Designing a minibinder against an FBD domain-containing protein

The target is an FBD domain-containing protein from Brassicaceae, possibly a single domain of it: MFFVPHPQFPSGSIFHQLEHLEFCTCETKCDLLMSLLQHSPKLRSLKLNETHGNVCGYRTLHWEEPSTVPETLMLVLETFEWRNYRGRNVERELASFVLKHARRLKVATFSPLASTQLDTTLGEKYRMITELARLPRGSTECELMFG

The starting binder has 64 residues: MLKYEKISENETKVYRENGELFAEVTKEGDTVTSKIYFEGQEIYFINRTFRDAFEDVEQMAASE

Computed backbone of the complex, before any changes:
Amino acid sequence: MFFVPHPQFPSGSIFHQLEHLEFCTCETKCDLLMSLLQHSPKLRSLKLNETHGNVCGYRTLHWEEPSTVPETLMLVLETFEWRNYRGRNVERELASFVLKHARRLKVATFSPLASTQLDTTLGEKYRMITELARLPRGSTECELMFG
Amino acid sequence: MLKYEKISENETKVYRENGELFAEVTKEGDTVTSKIYFEGQEIYFINRTFRDAFEDVEQMAASE
Repeated sequence: MFFVPHPQFPSGSIFHQLEHLEFCTCETKCDLLMSLLQHSPKLRSLKLNETHGNVCGYRTLHWEEPSTVPETLMLVLETFEWRNYRGRNVERELASFVLKHARRLKVATFSPLASTQLDTTLGEKYRMITELARLPRGSTECELMFG
Repeated sequence: MLKYEKISENETKVYRENGELFAEVTKEGDTVTSKIYFEGQEIYFINRTFRDAFEDVEQMAASE
């Protein structure tokens, strides 16, 4: 079985002025995300979002750690936001990769899906917070916010 | 070659040669947002000017 590599930007394709990027996580192909990070040298803000609520929550986010960490992630990214974070293992792995390697990151904000049941929501929120708080951070100044 | 349709001072739609919608570029306040339909995904590029937004849209199309 072959996997064709995700699309490659032409040589010299650089998004010179792009500072803010938002990706829908419902069918996010992480290879594309990594390529955009590699080709966007001024990207300061990355937002991941699930735009279709609970319907997309059963879909598989594909994450394979890249062999090379994008330089923009290490040296430029300052804010990271994940809206409708579900705390699934693959999501936590992607979050861990970003937090570990983003050496300039100032704030990382995770917002969970809403729930109407207090006890269940509190238990899930506590688990997400403790799991995220234990992840290694490449930036000593990174504030982790959960809300 | 992308085809541009100006809807208003604050909105332009961008189409592939075959007529398929490729991007929607809208200005709100000081930001210009390009909603790009790429490989079954929606990607949002946020720029300060239409000039920068259209340059990025063209670069995404060239990557196909």

All structures here, and the effects of all substitutions, are computed predictions rather than measurements.

Problem: If we introduce F45P, D56A and Q59M, should we expect the binder to improve?

Solution: No, expect a decline. The binder's F45 lies against target F15, L18, L21 and L36, and its helix residues D56 and Q59 also meet F15. The variant cannot be placed reliably. Proline suits strands poorly and may disrupt this one, though its effect is not isolated.

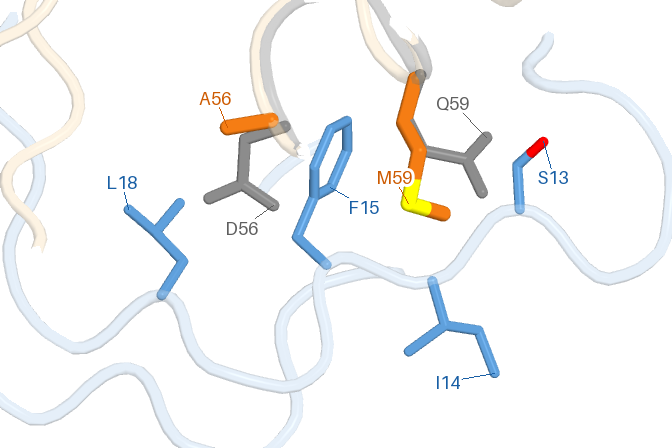
Q59M and D56A on the earlier pose near target S13, I14, F15 and L18, with old side chains gray, new ones orange and target residues blue. In every panel, a dashed line is a polar contact in that particular model; some don't hold up in repeat predictions, and the text doesn't count them.

Problem: Imagine the starting binder with only F45W and M60L. How does its affinity compare?

Solution: Predicted affinity is comparable, and the starting binder remains the working design. The pose differs, however: W45 meets target K125, Y126, I129 and F146, while L60 grazes target T130. Tryptophan may be too bulky for the original site.

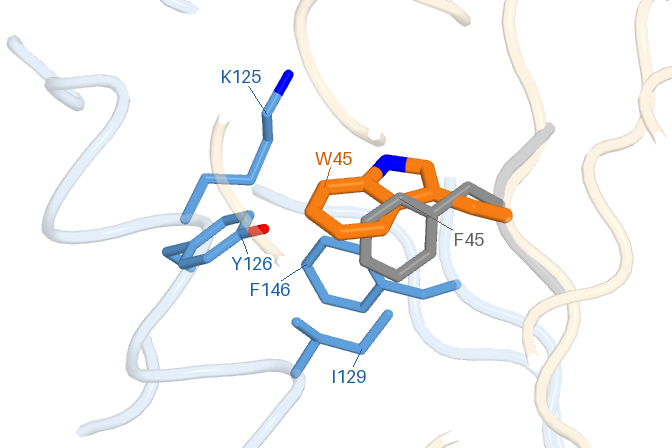
F45W, with the old binder overlaid on the variant's pose, near target K125, Y126, I129 and F146.

Problem: After I46V, D52E and Q59N, does the binder attach better?

Solution: No, it is predicted to attach far less well. Binder I46 pairs its backbone with target H20, D52 touches target Q17, and Q59 meets target S13 and F15. The substitutions are conservative, and without a dependable pose the cause is unclear.

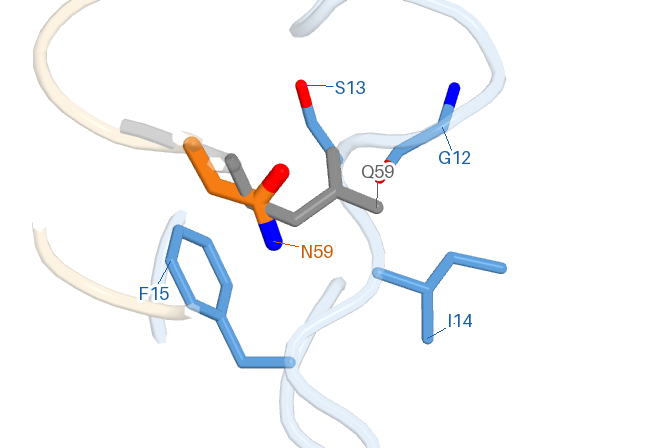
Q59N near target G12, S13, I14 and F15.

Problem: Do Q41I and Q59N weaken or strengthen the association?

Solution: They greatly strengthen the predicted association, giving a new working design. Binder I41 keeps the contact with target F23 but gives up T28 and K29, including a hydrogen bond. The shorter N59 stays on target F15 and hydrogen-bonds to the backbone of I14. Both a nonpolar neighbor for F23 and the new bond could help.

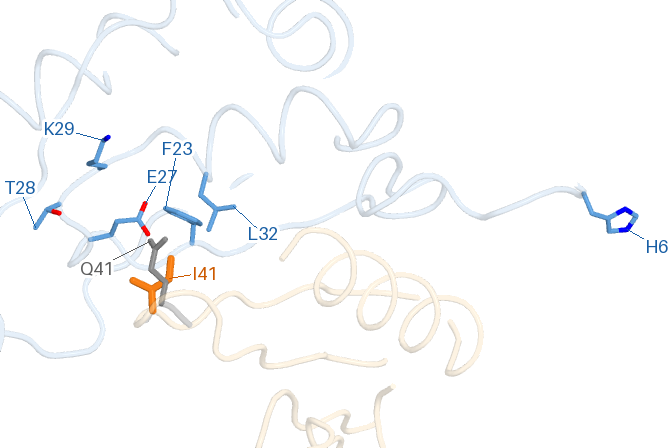
Q41I near target F23, E27, T28 and K29.

Problem: Should we expect improvement from E42D, N47Q and R48D?

Solution: No, expect a large decline, with no reliable pose. Binder E42 and N47 only brush the target, but R48 forms a salt bridge with target E19. Aspartate there may repel E19, despite removing a positive charge near target R44.

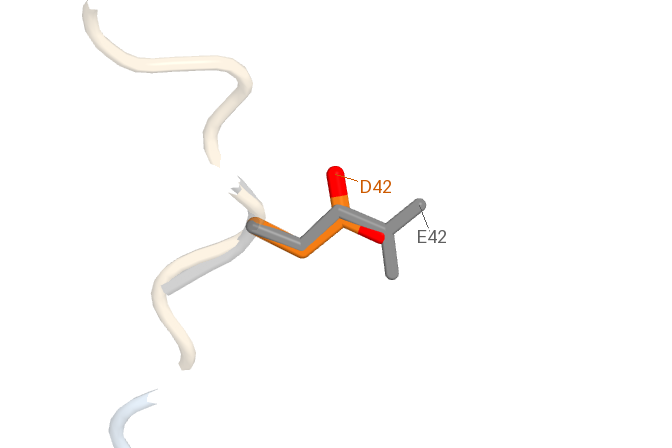
E42D on the earlier pose, with no target residue close enough to draw.

Problem: Suppose the working design gains only N47R and D56A. How does affinity compare?

Solution: Predicted affinity is much lower, and the binder's placement is uncertain. N47 skims target Q17 and L18, while D56 rests on target F15. Arginine may crowd the former site, or alanine may leave F15 less covered.

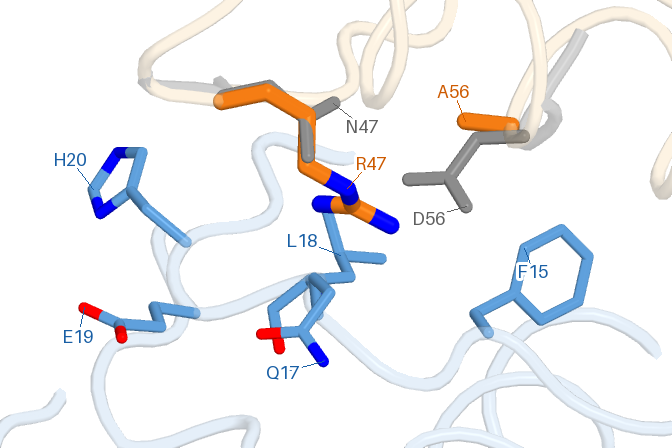
N47R and D56A on the earlier pose near target F15, Q17, L18 and E19.

Problem: Can you say whether R48W and M60W make the binder attach better?

Solution: It is predicted to attach far less well. Losing R48 removes the salt bridge to target E19, and tryptophan may not fit where M60 meets target F15. No trustworthy pose distinguishes these explanations.

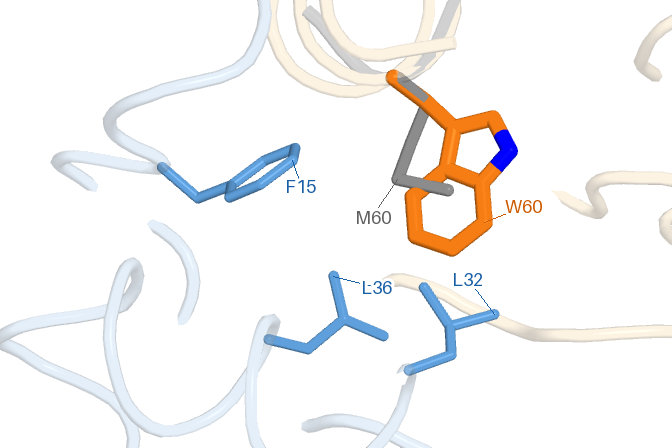
M60W on the earlier pose near target F15, L32 and L36.

Problem: Does the design with I41V, Y44I and F45Y weaken or strengthen the association?

Solution: It sharply weakens the predicted association and has no settled pose. Valine offers target F23 less surface, isoleucine replaces a ring beside target E22, and Y45 would bring a hydroxyl among target F15, L18, L21 and L36. Burying that polar group is one plausible cost.

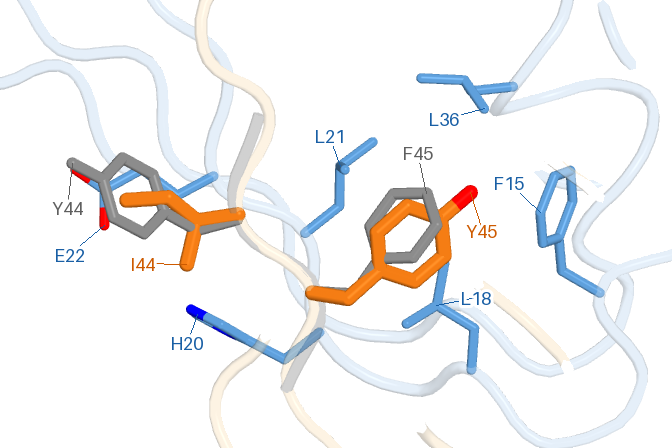
F45Y and Y44I on the earlier pose near target F15, L18, L21, E22 and L36.

Problem: If we introduce E39Q, I43V and N59A, should the binder improve?

Solution: No, expect a steep decline, with placement unresolved. Binder E39 hardly reaches target L32. Likelier causes are the smaller side chain at 43, facing target F23, and the loss of the N59 amide that bonds to target I14.

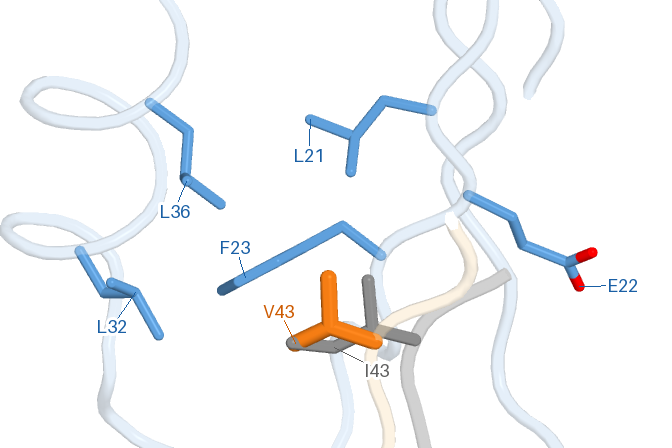
I43V near target L21, F23, L32 and L36.

Problem: Picture the working design with E42N and I43Y. What happens to affinity?

Solution: Predicted affinity is far lower. The binder relocates: Y43 lies against target I129, T130 and A133, and N42 makes no lasting contact. Tyrosine may be too large for isoleucine's place beside target F23.

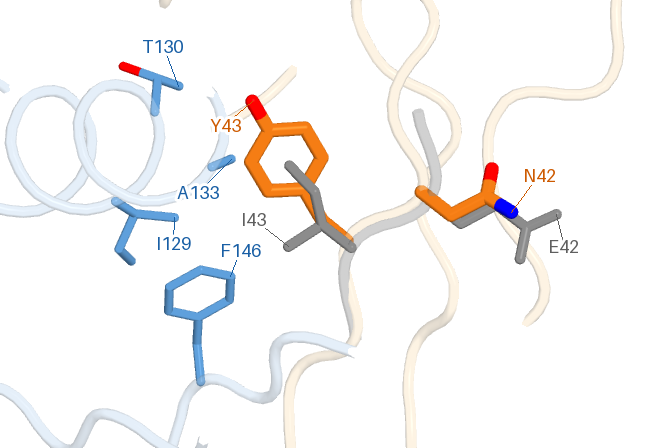
I43Y and E42N, with the old binder overlaid on the variant's pose, near target I129, T130 and A133.

Problem: After I41H and Y44K, does the binder attach better than before?

Solution: No, predicted attachment is far poorer, and no clear pose emerges. Lysine at 44 could complement target E22, so suspicion falls on the more polar histidine replacing I41 against target F23, although this design cannot separate them.

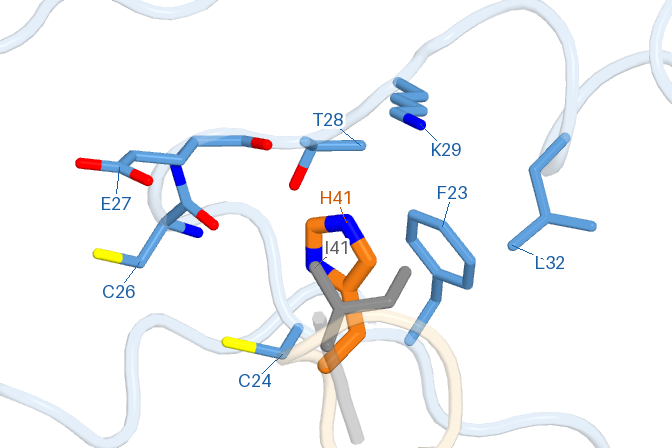
I41H near target F23, E27, K29 and L32.

Problem: Do K13L and Y44K weaken or strengthen the association?

Solution: They strengthen the predicted association, and both enter the working design. Binder position 13 has no stable target contact before or after. K44 keeps tyrosine's backbone pairing and packing with target E22, now with an opposite charge that may help. The pose also shifts, bringing binder M60 and S63 onto target F9. Neither substitution can take sole credit.

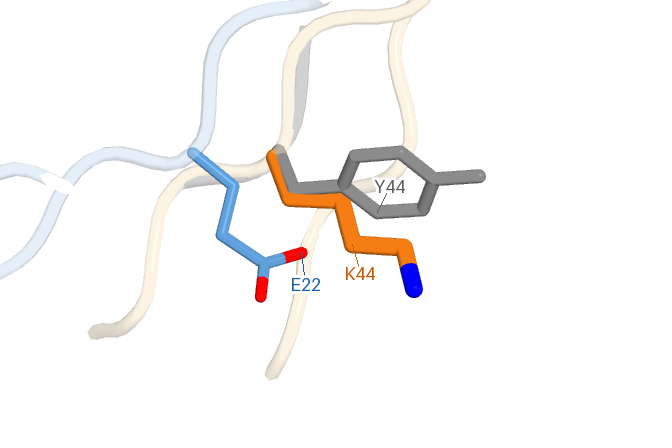
Y44K beside target E22.

Problem: Should we expect E42M and N59Y to improve the binder?

Solution: No, expect a large decline. In the working design, E42 pairs its backbone with target C24 and N59 bonds to target I14. The variant moves, putting M42 on target E143 and Y59 on target L122 and Y126. Tyrosine probably cannot reproduce asparagine's short hydrogen-bonding reach.

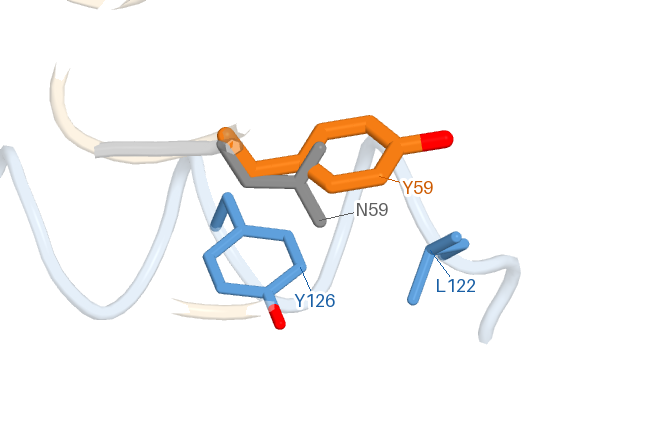
N59Y, with the old binder overlaid on the variant's pose, near target L122 and Y126.

Problem: Imagine only F38L and D56M are introduced. How does affinity compare?

Solution: It is predicted to be much lower. Binder F38 covers target L32, which the smaller leucine may reach less well, and methionine changes the shape and charge that D56 presents to target F15. Without a credible pose, both explanations are tentative.

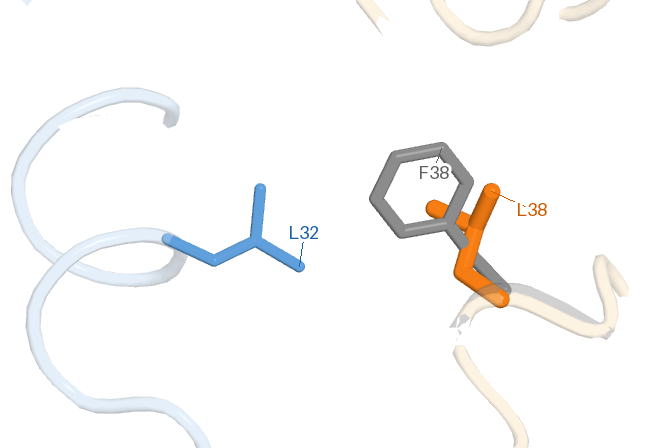
F38L on the earlier pose beside target L32.

Problem: Would you say the binder attaches better after E42Q and K44H?

Solution: No, it is predicted to attach less well. The backbone bonds to target C24 and E22 survive, and H44 even adds a hydrogen bond to E22 and contact with C24. Losing lysine's charge, and the contact between binder I41 and target E27, may outweigh those gains.

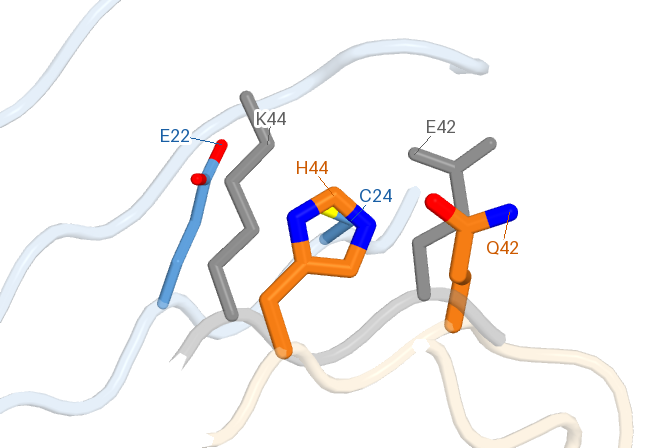
K44H and E42Q near target E22 and C24.

Problem: Do F45M, E55R and S63A weaken or strengthen the association?

Solution: They strengthen the predicted association and are all carried forward. Binder M45 retains target F15, L18 and L21 but loses L36. R55 just reaches target H16, where glutamate had no stable contact, and A63 stays against target F9. Flexible methionine may fit more easily and alanine may suit the ring better than serine, but the contacts do not single out a cause.

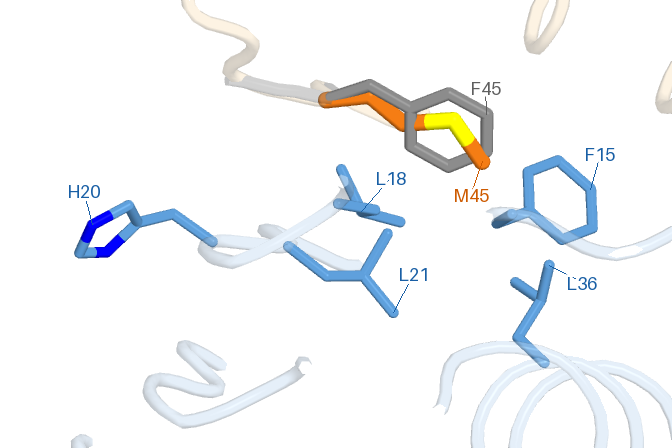
F45M among target F15, L18, L21 and L36.

Problem: If we introduce K44I and N59Q, should we expect improvement?

Solution: No, expect no meaningful change, so the working design stands. Binder I44 preserves the backbone bond and packing with target E22. Q59 hydrogen-bonds to target S13 instead of I14, and binder R48 no longer sits near the like-charged target R44. Gains and losses may cancel.

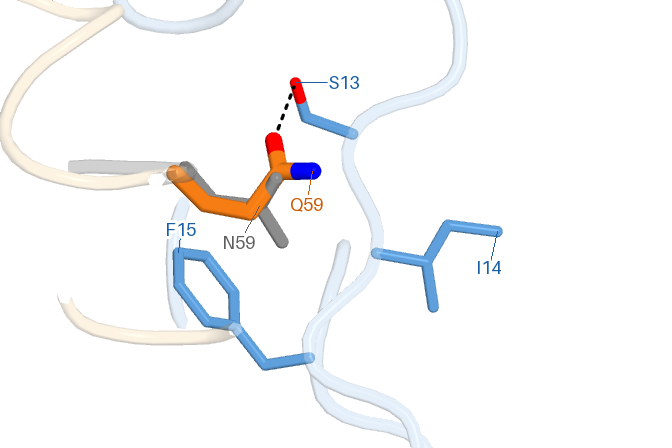
N59Q near target S13, I14 and F15.

Problem: Consider a version differing only by E42W, N47I and A62V. How does its affinity compare?

Solution: Predicted affinity is far lower. Binder W42 keeps its backbone bond and reaches target T51, I47 settles on target L18, I43 gains target L21, and V62 stays on target P10. However, binder N59 loses its bond to target I14. That may contribute, but the contacts do not explain so large a drop.

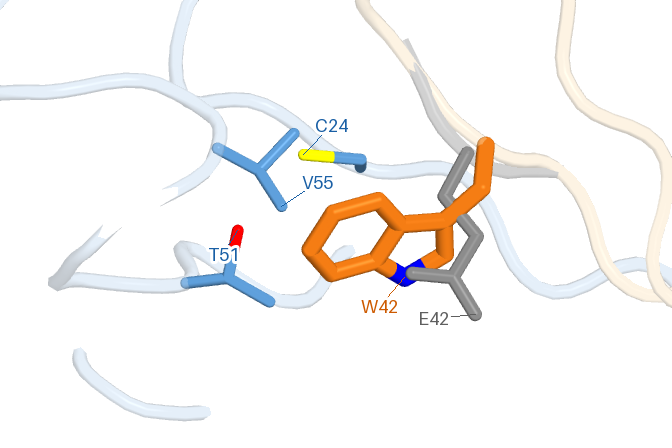
E42W near target C24, T51 and V55.

The best design overall carries K13L, Q41I, Y44K, F45M, E55R, Q59N and S63A. Its interface is confidently modelled, and it is predicted to bind far better than the start.

Its sequence is: MLKYEKISENETLVYRENGELFAEVTKEGDTVTSKIYFEGIEIKMINRTFRDAFRDVENMAAAE

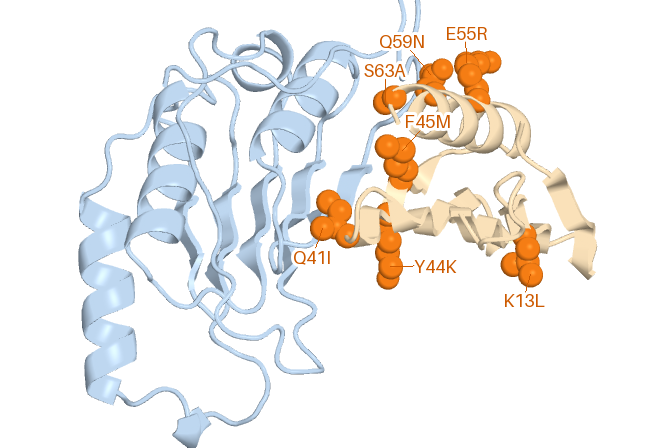
The final complex, with the target pale blue, the binder pale orange and side chains that differ from the start as orange spheres.

What, then, does this target want? The predictions favor a binder strand whose positions 42, 44 and 46 pair backbones with target C24, E22 and H20. The alternating positions carry medium-sized nonpolar side chains: I41 and I43 against target F23, and M45 against target F15, L18 and L21. Lysine at binder position 44 suits target E22, though isoleucine is tolerated alongside N59Q. Flanking the strand, binder F38 covers target L32, and binder R48 pairs with target E19.

On the binder's helix, the predictions favor D56 and M60 against target F15, an amide at 59 that can bond to target I14 or S13, and alanines at 62 and 63 against target P10 and F9. They disfavor designs with proline or tyrosine at binder position 45, valine or histidine at 41, valine or tyrosine at 43, no amide at 59, or replacements for F38, E42, R48 or D56. Because every substitution comes with others, these preferences are inferences from combinations.